# An antibody Fv against a Nocardia DUF3558 protein

The binder covers a surface of helices and loops on a DUF3558 domain-containing protein from Nocardia. The patch combines exposed hydrophobic side chains, open backbone groups and several acidic residues. All structures and outcomes here are computed predictions, with no measurement of binding behind them.

Target sequence: MPDDVITKIGFDPSTRKRGSDMIAEYSFLTCDFWNSNDETLQLDSGNISLDEDKQKYAGKFQSLSINGRDAIQVPQKTEADECAIDMRTKSGYFGVDIIVHTQGQLAGLKPCDHIVEAATALEPTIGKDN

Starting design: VH: DVQLQESGPSLVKPSQTLSLTCSVTGDATIFQVWSWIRKFPGNRLEYMGYVNYSDKTAYNPSLKSRISITRDTSKNQYYLDLNSVTTEDTATYYCANITGVYWGQGTLVTVSA VL: DIVLTQSPATLSVTPGNSVSLSCRASQSIDDYLHWYQQKSHESPRLLIKAADQLLSGIPSRFSGSGSGTDFTLSINSVETEDFGMYFCQQLVTVPLTFGGGTKLEIK

Co-folded model of the target and the binder:
Amino acid sequence: MPDDVITKIGFDPSTRKRGSDMIAEYSFLTCDFWNSNDETLQLDSGNISLDEDKQKYAGKFQSLSINGRDAIQVPQKTEADECAIDMRTKSGYFGVDIIVHTQGQLAGLKPCDHIVEAATALEPTIGKDN
Amino acid sequence: DVQLQESGPSLVKPSQTLSLTCSVTGDATIFQVWSWIRKFPGNRLEYMGYVNYSDKTAYNPSLKSRISITRDTSKNQYYLDLNSVTTEDTATYYCANITGVYWGQGTLVTVSA
Amino acid sequence: DIVLTQSPATLSVTPGNSVSLSCRASQSIDDYLHWYQQKSHESPRLLIKAADQLLSGIPSRFSGSGSGTDFTLSINSVETEDFGMYFCQQLVTVPLTFGGGTKLEIK
Repeated sequence: MPDDVITKIGFDPSTRKRGSDMIAEYSFLTCDFWNSNDETLQLDSGNISLDEDKQKYAGKFQSLSINGRDAIQVPQKTEADECAIDMRTKSGYFGVDIIVHTQGQLAGLKPCDHIVEAATALEPTIGKDN
Repeated sequence: DVQLQESGPSLVKPSQTLSLTCSVTGDATIFQVWSWIRKFPGNRLEYMGYVNYSDKTAYNPSLKSRISITRDTSKNQYYLDLNSVTTEDTATYYCANITGVYWGQGTLVTVSA
Repeated sequence: DIVLTQSPATLSVTPGNSVSLSCRASQSIDDYLHWYQQKSHESPRLLIKAADQLLSGIPSRFSGSGSGTDFTLSINSVETEDFGMYFCQQLVTVPLTFGGGTKLEIK
């Protein structure tokens, strides 16, 4: 992920931590970033199709398009104060998750407040043909 | 490399409105939460309030009838307006982010007849 | 408002000695406390977040401890550059109040 894209969406590239933890059986944390609002940006990839992901979150997601790419938004995906957008790829999906921690919550931040802007800025890094 | 700079008048008369600007430069983004804090003579710090990037505000209750914090995202600027000032509002005014990682250099405002 | 009481108000120390600064909260704030240093004519500088988490670039002679209502900033082997004001701040509820400060000065 280019540092300038991470900075543009409000996160600190110098806080980059390479993800090694399995988030779910089919999903892996690629990396995460923190910011001085006490928020975490998590980037993950899933190796099931977006259609299978939609089935998993049936009744809990909203469909949308990010730069013409098919996607879903999932409020409170796995944690309280989490919002995610999962974008379709050839091998599955690319996930953008924002988690708002205690100081961000104090500041009235909600995890879905700018998730669309974040996903929109990150979508080009997936590649046009993916 | 985020940089903050406060600007505005250094002298304000009682009963007027104190208006200050925080200009944010460097690799800064509009997705920030900015606070205003002031330091009185005698080294007492007072938290004044914040504005977040969804334009939600929270103010120190001691100031809530007099204070307004706003932003202009096209300029990446954040504003403090404090109405009906008295000599007790004489202080050095800082902008800072909500977790205290970034601070401006501060600007001294004197309220005097 | 949550009141933070810092003690002592002034602490005189010979460089090379170690000191501890106290911050006491009027109610539990868990570990949501920051420590700042402020030198004359400078902006506050964040040293410690969340009671005990040292910020990048801050010398390791600084450390923090405590939770609930009683918090301590420790400086091991004080250096001449450490003299100045120290403030604690709670980050639980607005107004995000500061303590009254401790002045660290040369003995």

H: and L: mark the binder's heavy and light chains, and unprefixed residues belong to the target. Numbering is sequential along each chain. Each variant is built on, and compared with, the best design so far, called the incumbent.

## The first two heavy-chain loops

H:Y53P ranks lower than the starting design. In CDR-H2, H:Tyr53 hydrogen-bonds to Glu39 and rests against Leu109 and His114. Proline has neither the reach nor the hydroxyl to do the same, and the model cannot place this variant reliably.

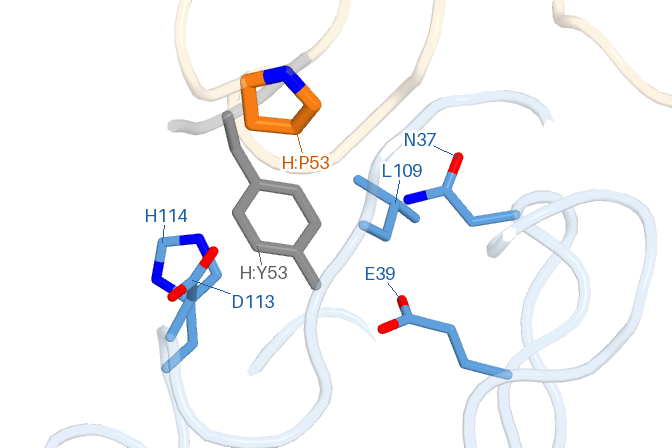
H:Y53P near Glu39, Leu109 and His114, with the old side chain gray, the new one orange and target residues blue. Each close-up shows one of several predicted models, with close polar atoms joined by dashes; some don't hold up in repeat predictions, and the text doesn't count them.

H:F31D underperforms by a wide margin. The ring of H:Phe31, in CDR-H1, lies against Ile9, His114 and Glu117, while its backbone bonds to Asn37. The variant's placement is uncertain, but a short acid is plausibly a poor fit beside a hydrophobic residue and another acid.

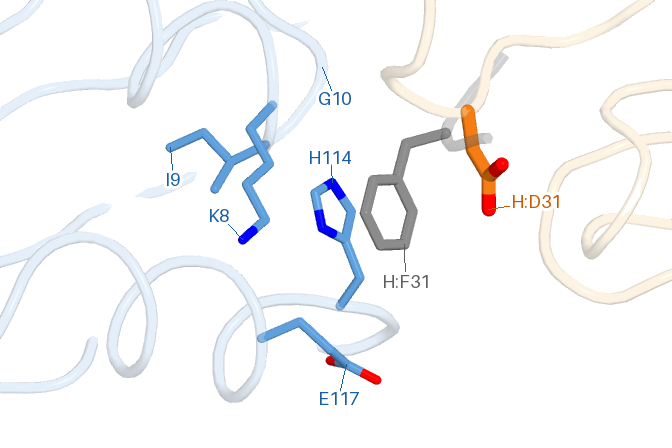
H:F31D laid onto the earlier design's pose, near Ile9, His114 and Glu117.

H:T29V ranks far lower. H:Thr29, also in CDR-H1, hydrogen-bonds to the Lys8 backbone and touches Gly10. Valine is similar in shape but lacks the hydroxyl, which may explain the drop, although no dependable binding mode emerges to confirm it.

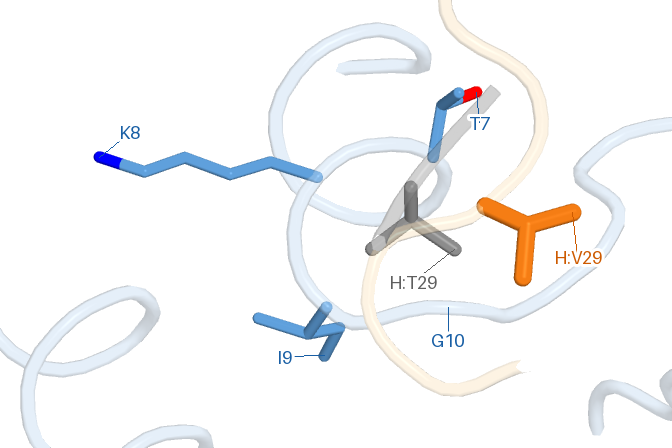
H:T29V beside Lys8 and Gly10.

H:Y50V+H:S54K also falls far below the incumbent. In CDR-H2, H:Tyr50 bonds to the backbone of Leu106 and Ala107, and H:Ser54 bonds to Asp113. Valine cannot offer a side-chain hydrogen bond, and lysine may be too long despite its complementary charge. The complex is poorly defined, and neither change can be blamed alone.

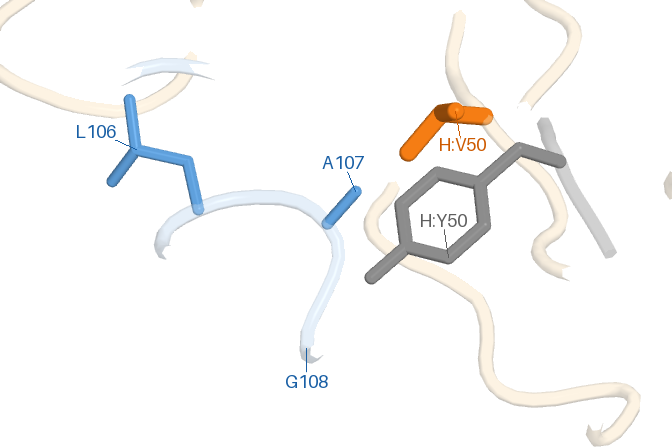
H:Y50V beside Leu106, Ala107 and Gly108.

## Around Leu106

L:V94L ranks higher. In CDR-L3, L:Val94 only grazes Leu106, whereas the longer leucine settles against it, probably burying more hydrophobic surface. H:Tyr50 also gains a bond to the Gly108 backbone, and L:Tyr32 gains contact with Gln103. This variant becomes the incumbent.

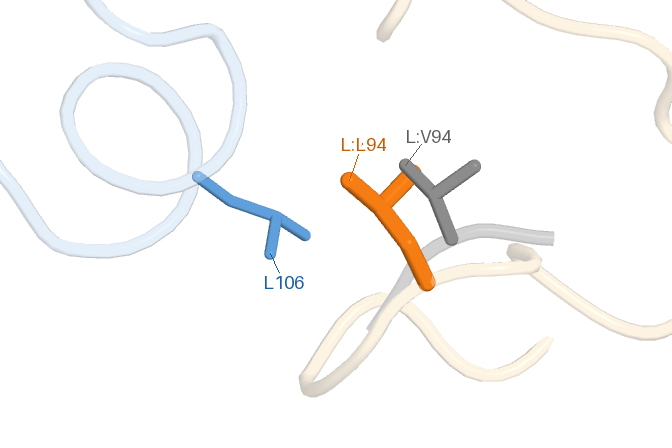
L:V94L next to Leu106.

H:Y50F underperforms in silico. The ring still meets Ala107, but removing the hydroxyl removes the bonds to the backbone from Leu106 to Gly108. Contact with Leu106 fades, H:Asn52 loses its bond to Gly108, and L:Tyr32 leaves Gln103. This stretch appears to need a polar partner as well as a ring.

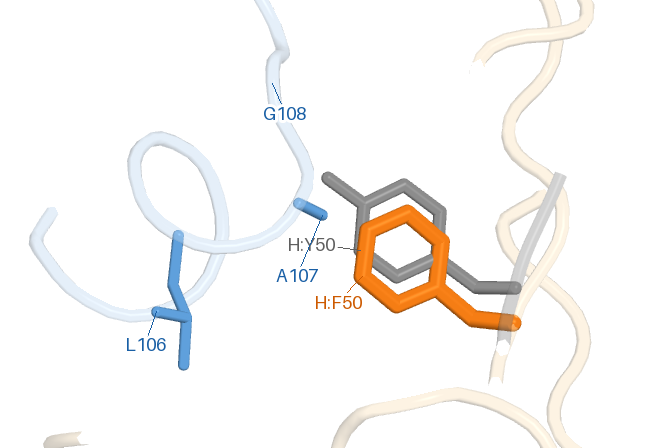
H:Y50F beside Leu106, Ala107 and Gly108.

## The edges of the site

H:A28S ranks lower. H:Ala28, in CDR-H1, only brushes Thr7, and serine finds no lasting partner. H:Phe31 loses contact with Glu117, which could reflect a small loop shift, but the contacts explain little here.

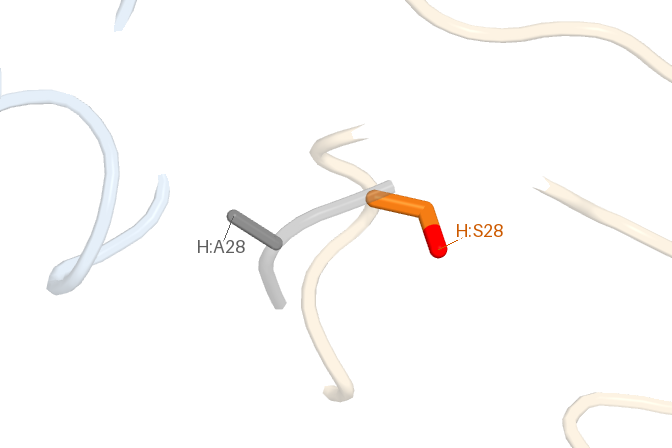
H:A28S with the old binder laid onto the new pose and no target residue close enough to draw.

L:V92E ranks about level with the incumbent and is not kept. Valine and glutamate alike merely skim Leu106 from CDR-L3, so the charge may be tolerated because it stays peripheral. Elsewhere, H:Asn97 gains a bond to the Ser36 backbone, while L:Tyr32 loses Gln103 and L:Leu96 loses Leu106.

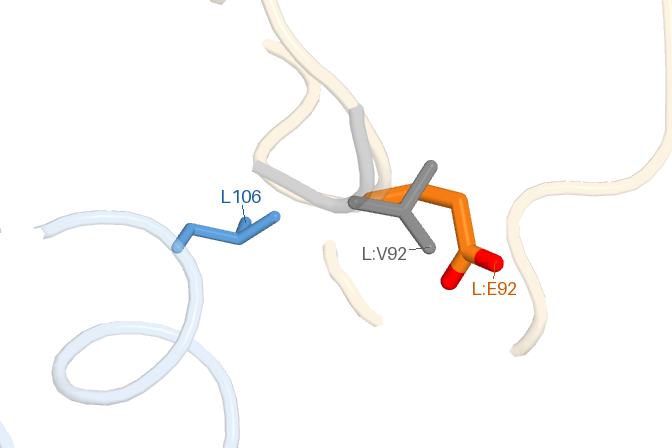
L:V92E near Leu106.

## The side chains facing His114

H:Y53P, now on the L:Leu94 background, again ranks lower. This time the complex is interpretable: proline keeps contact with Leu109 but gives up His114 and the Glu39 bond. H:Asp27 picks up Thr7, but H:Phe31 loses Glu117, H:Tyr50 loses Gly108 and L:Tyr32 loses Gln103. Both results suggest that the tyrosine's length and polar tip matter.

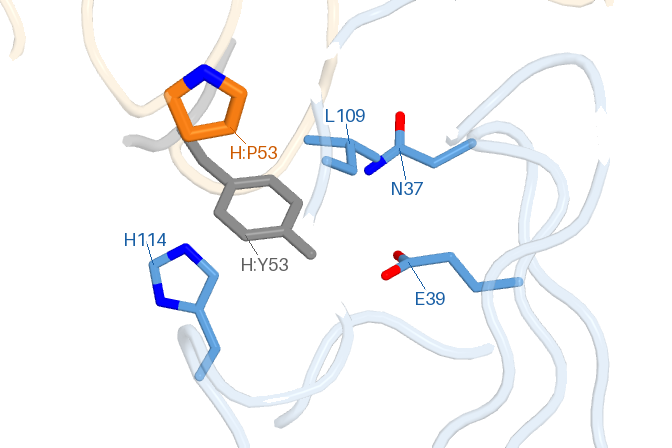
H:Y53P near Asn37, Glu39, Leu109 and His114.

H:F31D, repeated on this background, underperforms heavily. The incumbent's ring covers Ile9, Gly10, His114 and Glu117, and with aspartate the model again finds no trustworthy arrangement. Lost hydrophobic cover and charge repulsion remain the likely causes.

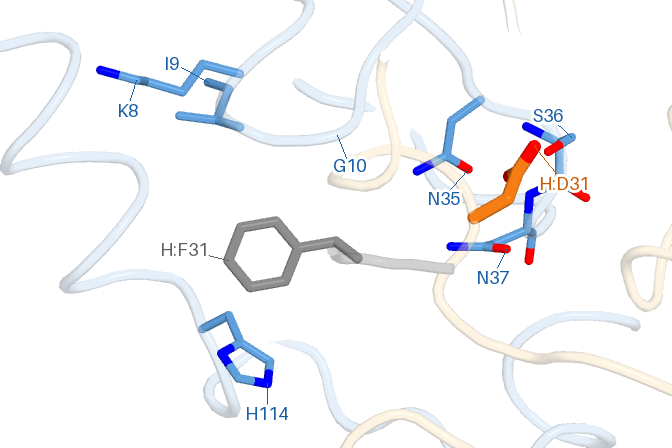
H:F31D laid onto the earlier design's pose, near Ile9, Gly10, Asn37 and His114.

## CDR-H3 and the flanks of the heavy chain

H:I98F outperforms the incumbent in silico. From CDR-H3, H:Ile98 touches Ala107, while phenylalanine spans both Ala107 and Leu106. The broader side chain probably covers this hydrophobic helix surface more completely. The change is carried forward.

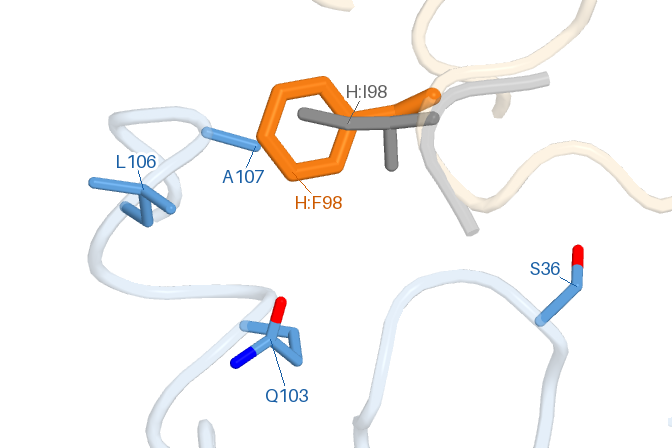
H:I98F near Gln103, Leu106 and Ala107.

H:A28S+H:A58Y ranks higher, and both changes join the incumbent. Neither position holds a steady contact with the target before or after, and H:Tyr53 loses a hydrogen bond to His114, so the contacts do not account for the gain. H:A28S alone ranks lower on the earlier background, which hints at a contribution from H:Tyr58 in CDR-H2, but no variant isolates it.

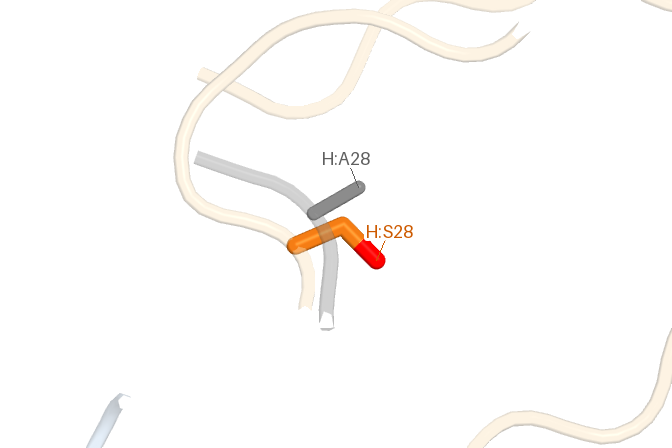
H:A28S, with no target residue close enough to draw.

## Leu109 and its acidic neighbors

H:Y53K+H:S54D ranks far lower. H:Lys53 forms a salt bridge with Glu39 and keeps the tyrosine's contacts with Leu109 and His114. H:Asp54 bonds to His114, but puts a negative charge against Asp113, where serine offers a hydrogen bond. H:Phe31 also trades His114 for Lys8. Repulsion from Asp113 is a plausible cause, though the paired changes cannot be separated.

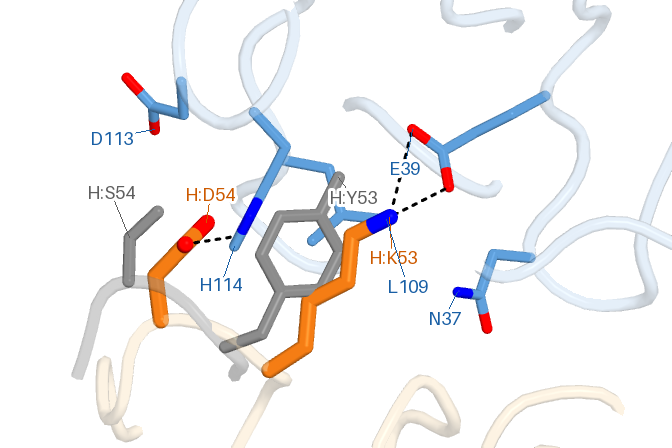
H:Y53K+H:S54D near Glu39, Leu109, Asp113 and His114.

H:V33T underperforms. H:Val33, in CDR-H1, nestles against Ala107 and Leu109, and threonine retains only Ala107. H:Phe98 gains contact with Gln103, but replacing a methyl group with a hydroxyl seems unsuited to this nonpolar spot.

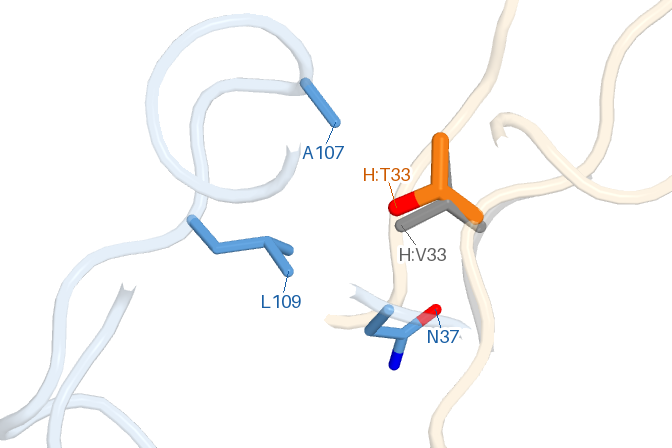
H:V33T beside Asn37, Ala107 and Leu109.

H:F31K ranks lower. Lysine keeps Ile9, Gly10 and the backbone bond to Asn37, and forms a salt bridge with Glu117, but loses the ring's contact with His114. H:Ser54 switches its bond from Asp113 to His114. With both charges underperforming at this position, the broad nonpolar ring appears to be worth more than an ion pair.

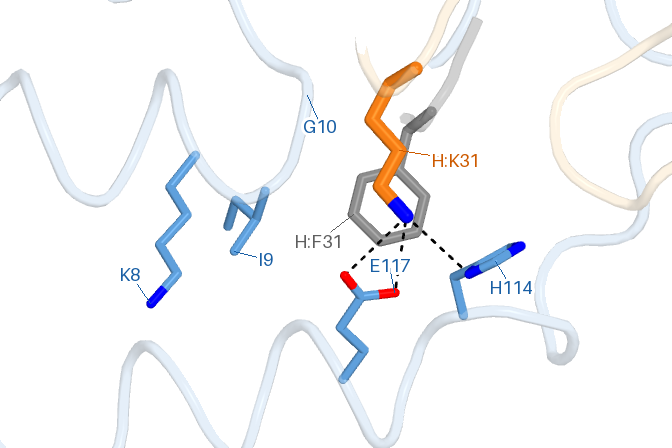
H:F31K near Ile9, Gly10, His114 and Glu117.

## What the target asks of a binder

The best design overall is L:V94L+H:I98F+H:A28S+H:A58Y. It ranks far higher than the start, and its interface is predicted with confidence.

Final design: VH: DVQLQESGPSLVKPSQTLSLTCSVTGDSTIFQVWSWIRKFPGNRLEYMGYVNYSDKTYYNPSLKSRISITRDTSKNQYYLDLNSVTTEDTATYYCANFTGVYWGQGTLVTVSA VL: DIVLTQSPATLSVTPGNSVSLSCRASQSIDDYLHWYQQKSHESPRLLIKAADQLLSGIPSRFSGSGSGTDFTLSINSVETEDFGMYFCQQLVTLPLTFGGGTKLEIK

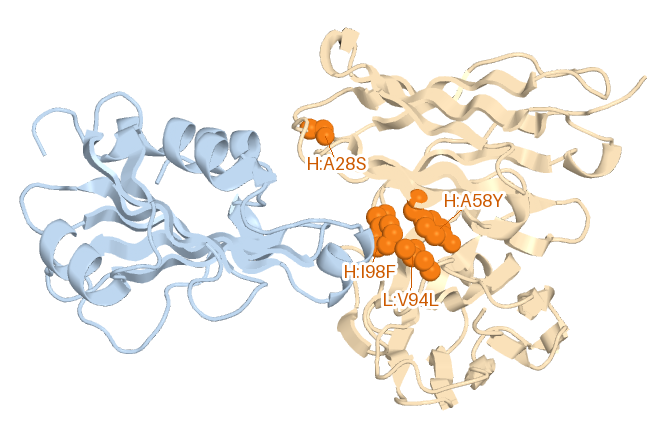
The final complex, with the target pale blue, the binder pale orange and side chains that differ from the start as orange spheres.

The predictions favor generous hydrophobic cover of Leu106, Ala107 and Leu109, supplied by L:Leu94, H:Phe98 and H:Val33. The backbone from Leu106 to Gly108 is best served by hydrogen-bonding side chains, here H:Tyr50 and H:Asn52. Around His114, the model prefers aromatic rings: H:Phe31 reaches across to Ile9 and Glu117, and H:Tyr53 lies against Leu109 while bonding to Glu39. Small, neutral H:Ser54 partners Asp113.

H:Thr99 at Ser36, L:Tyr32 at Thr102 and L:Leu91 at Gln103 complete the interface, though no variant tests them. Threonine is also preferred to valine at H:29, even though it is not among the final design's main contacts.

The predictions argue against removing the hydroxyl of H:Tyr50, making H:Val33 polar, putting proline at H:53 or putting either charge at H:31. Charge at H:54 is suspect too, though it is only tested alongside other changes. Despite the target's acidic residues, neither variant that models a new salt bridge outperforms its incumbent.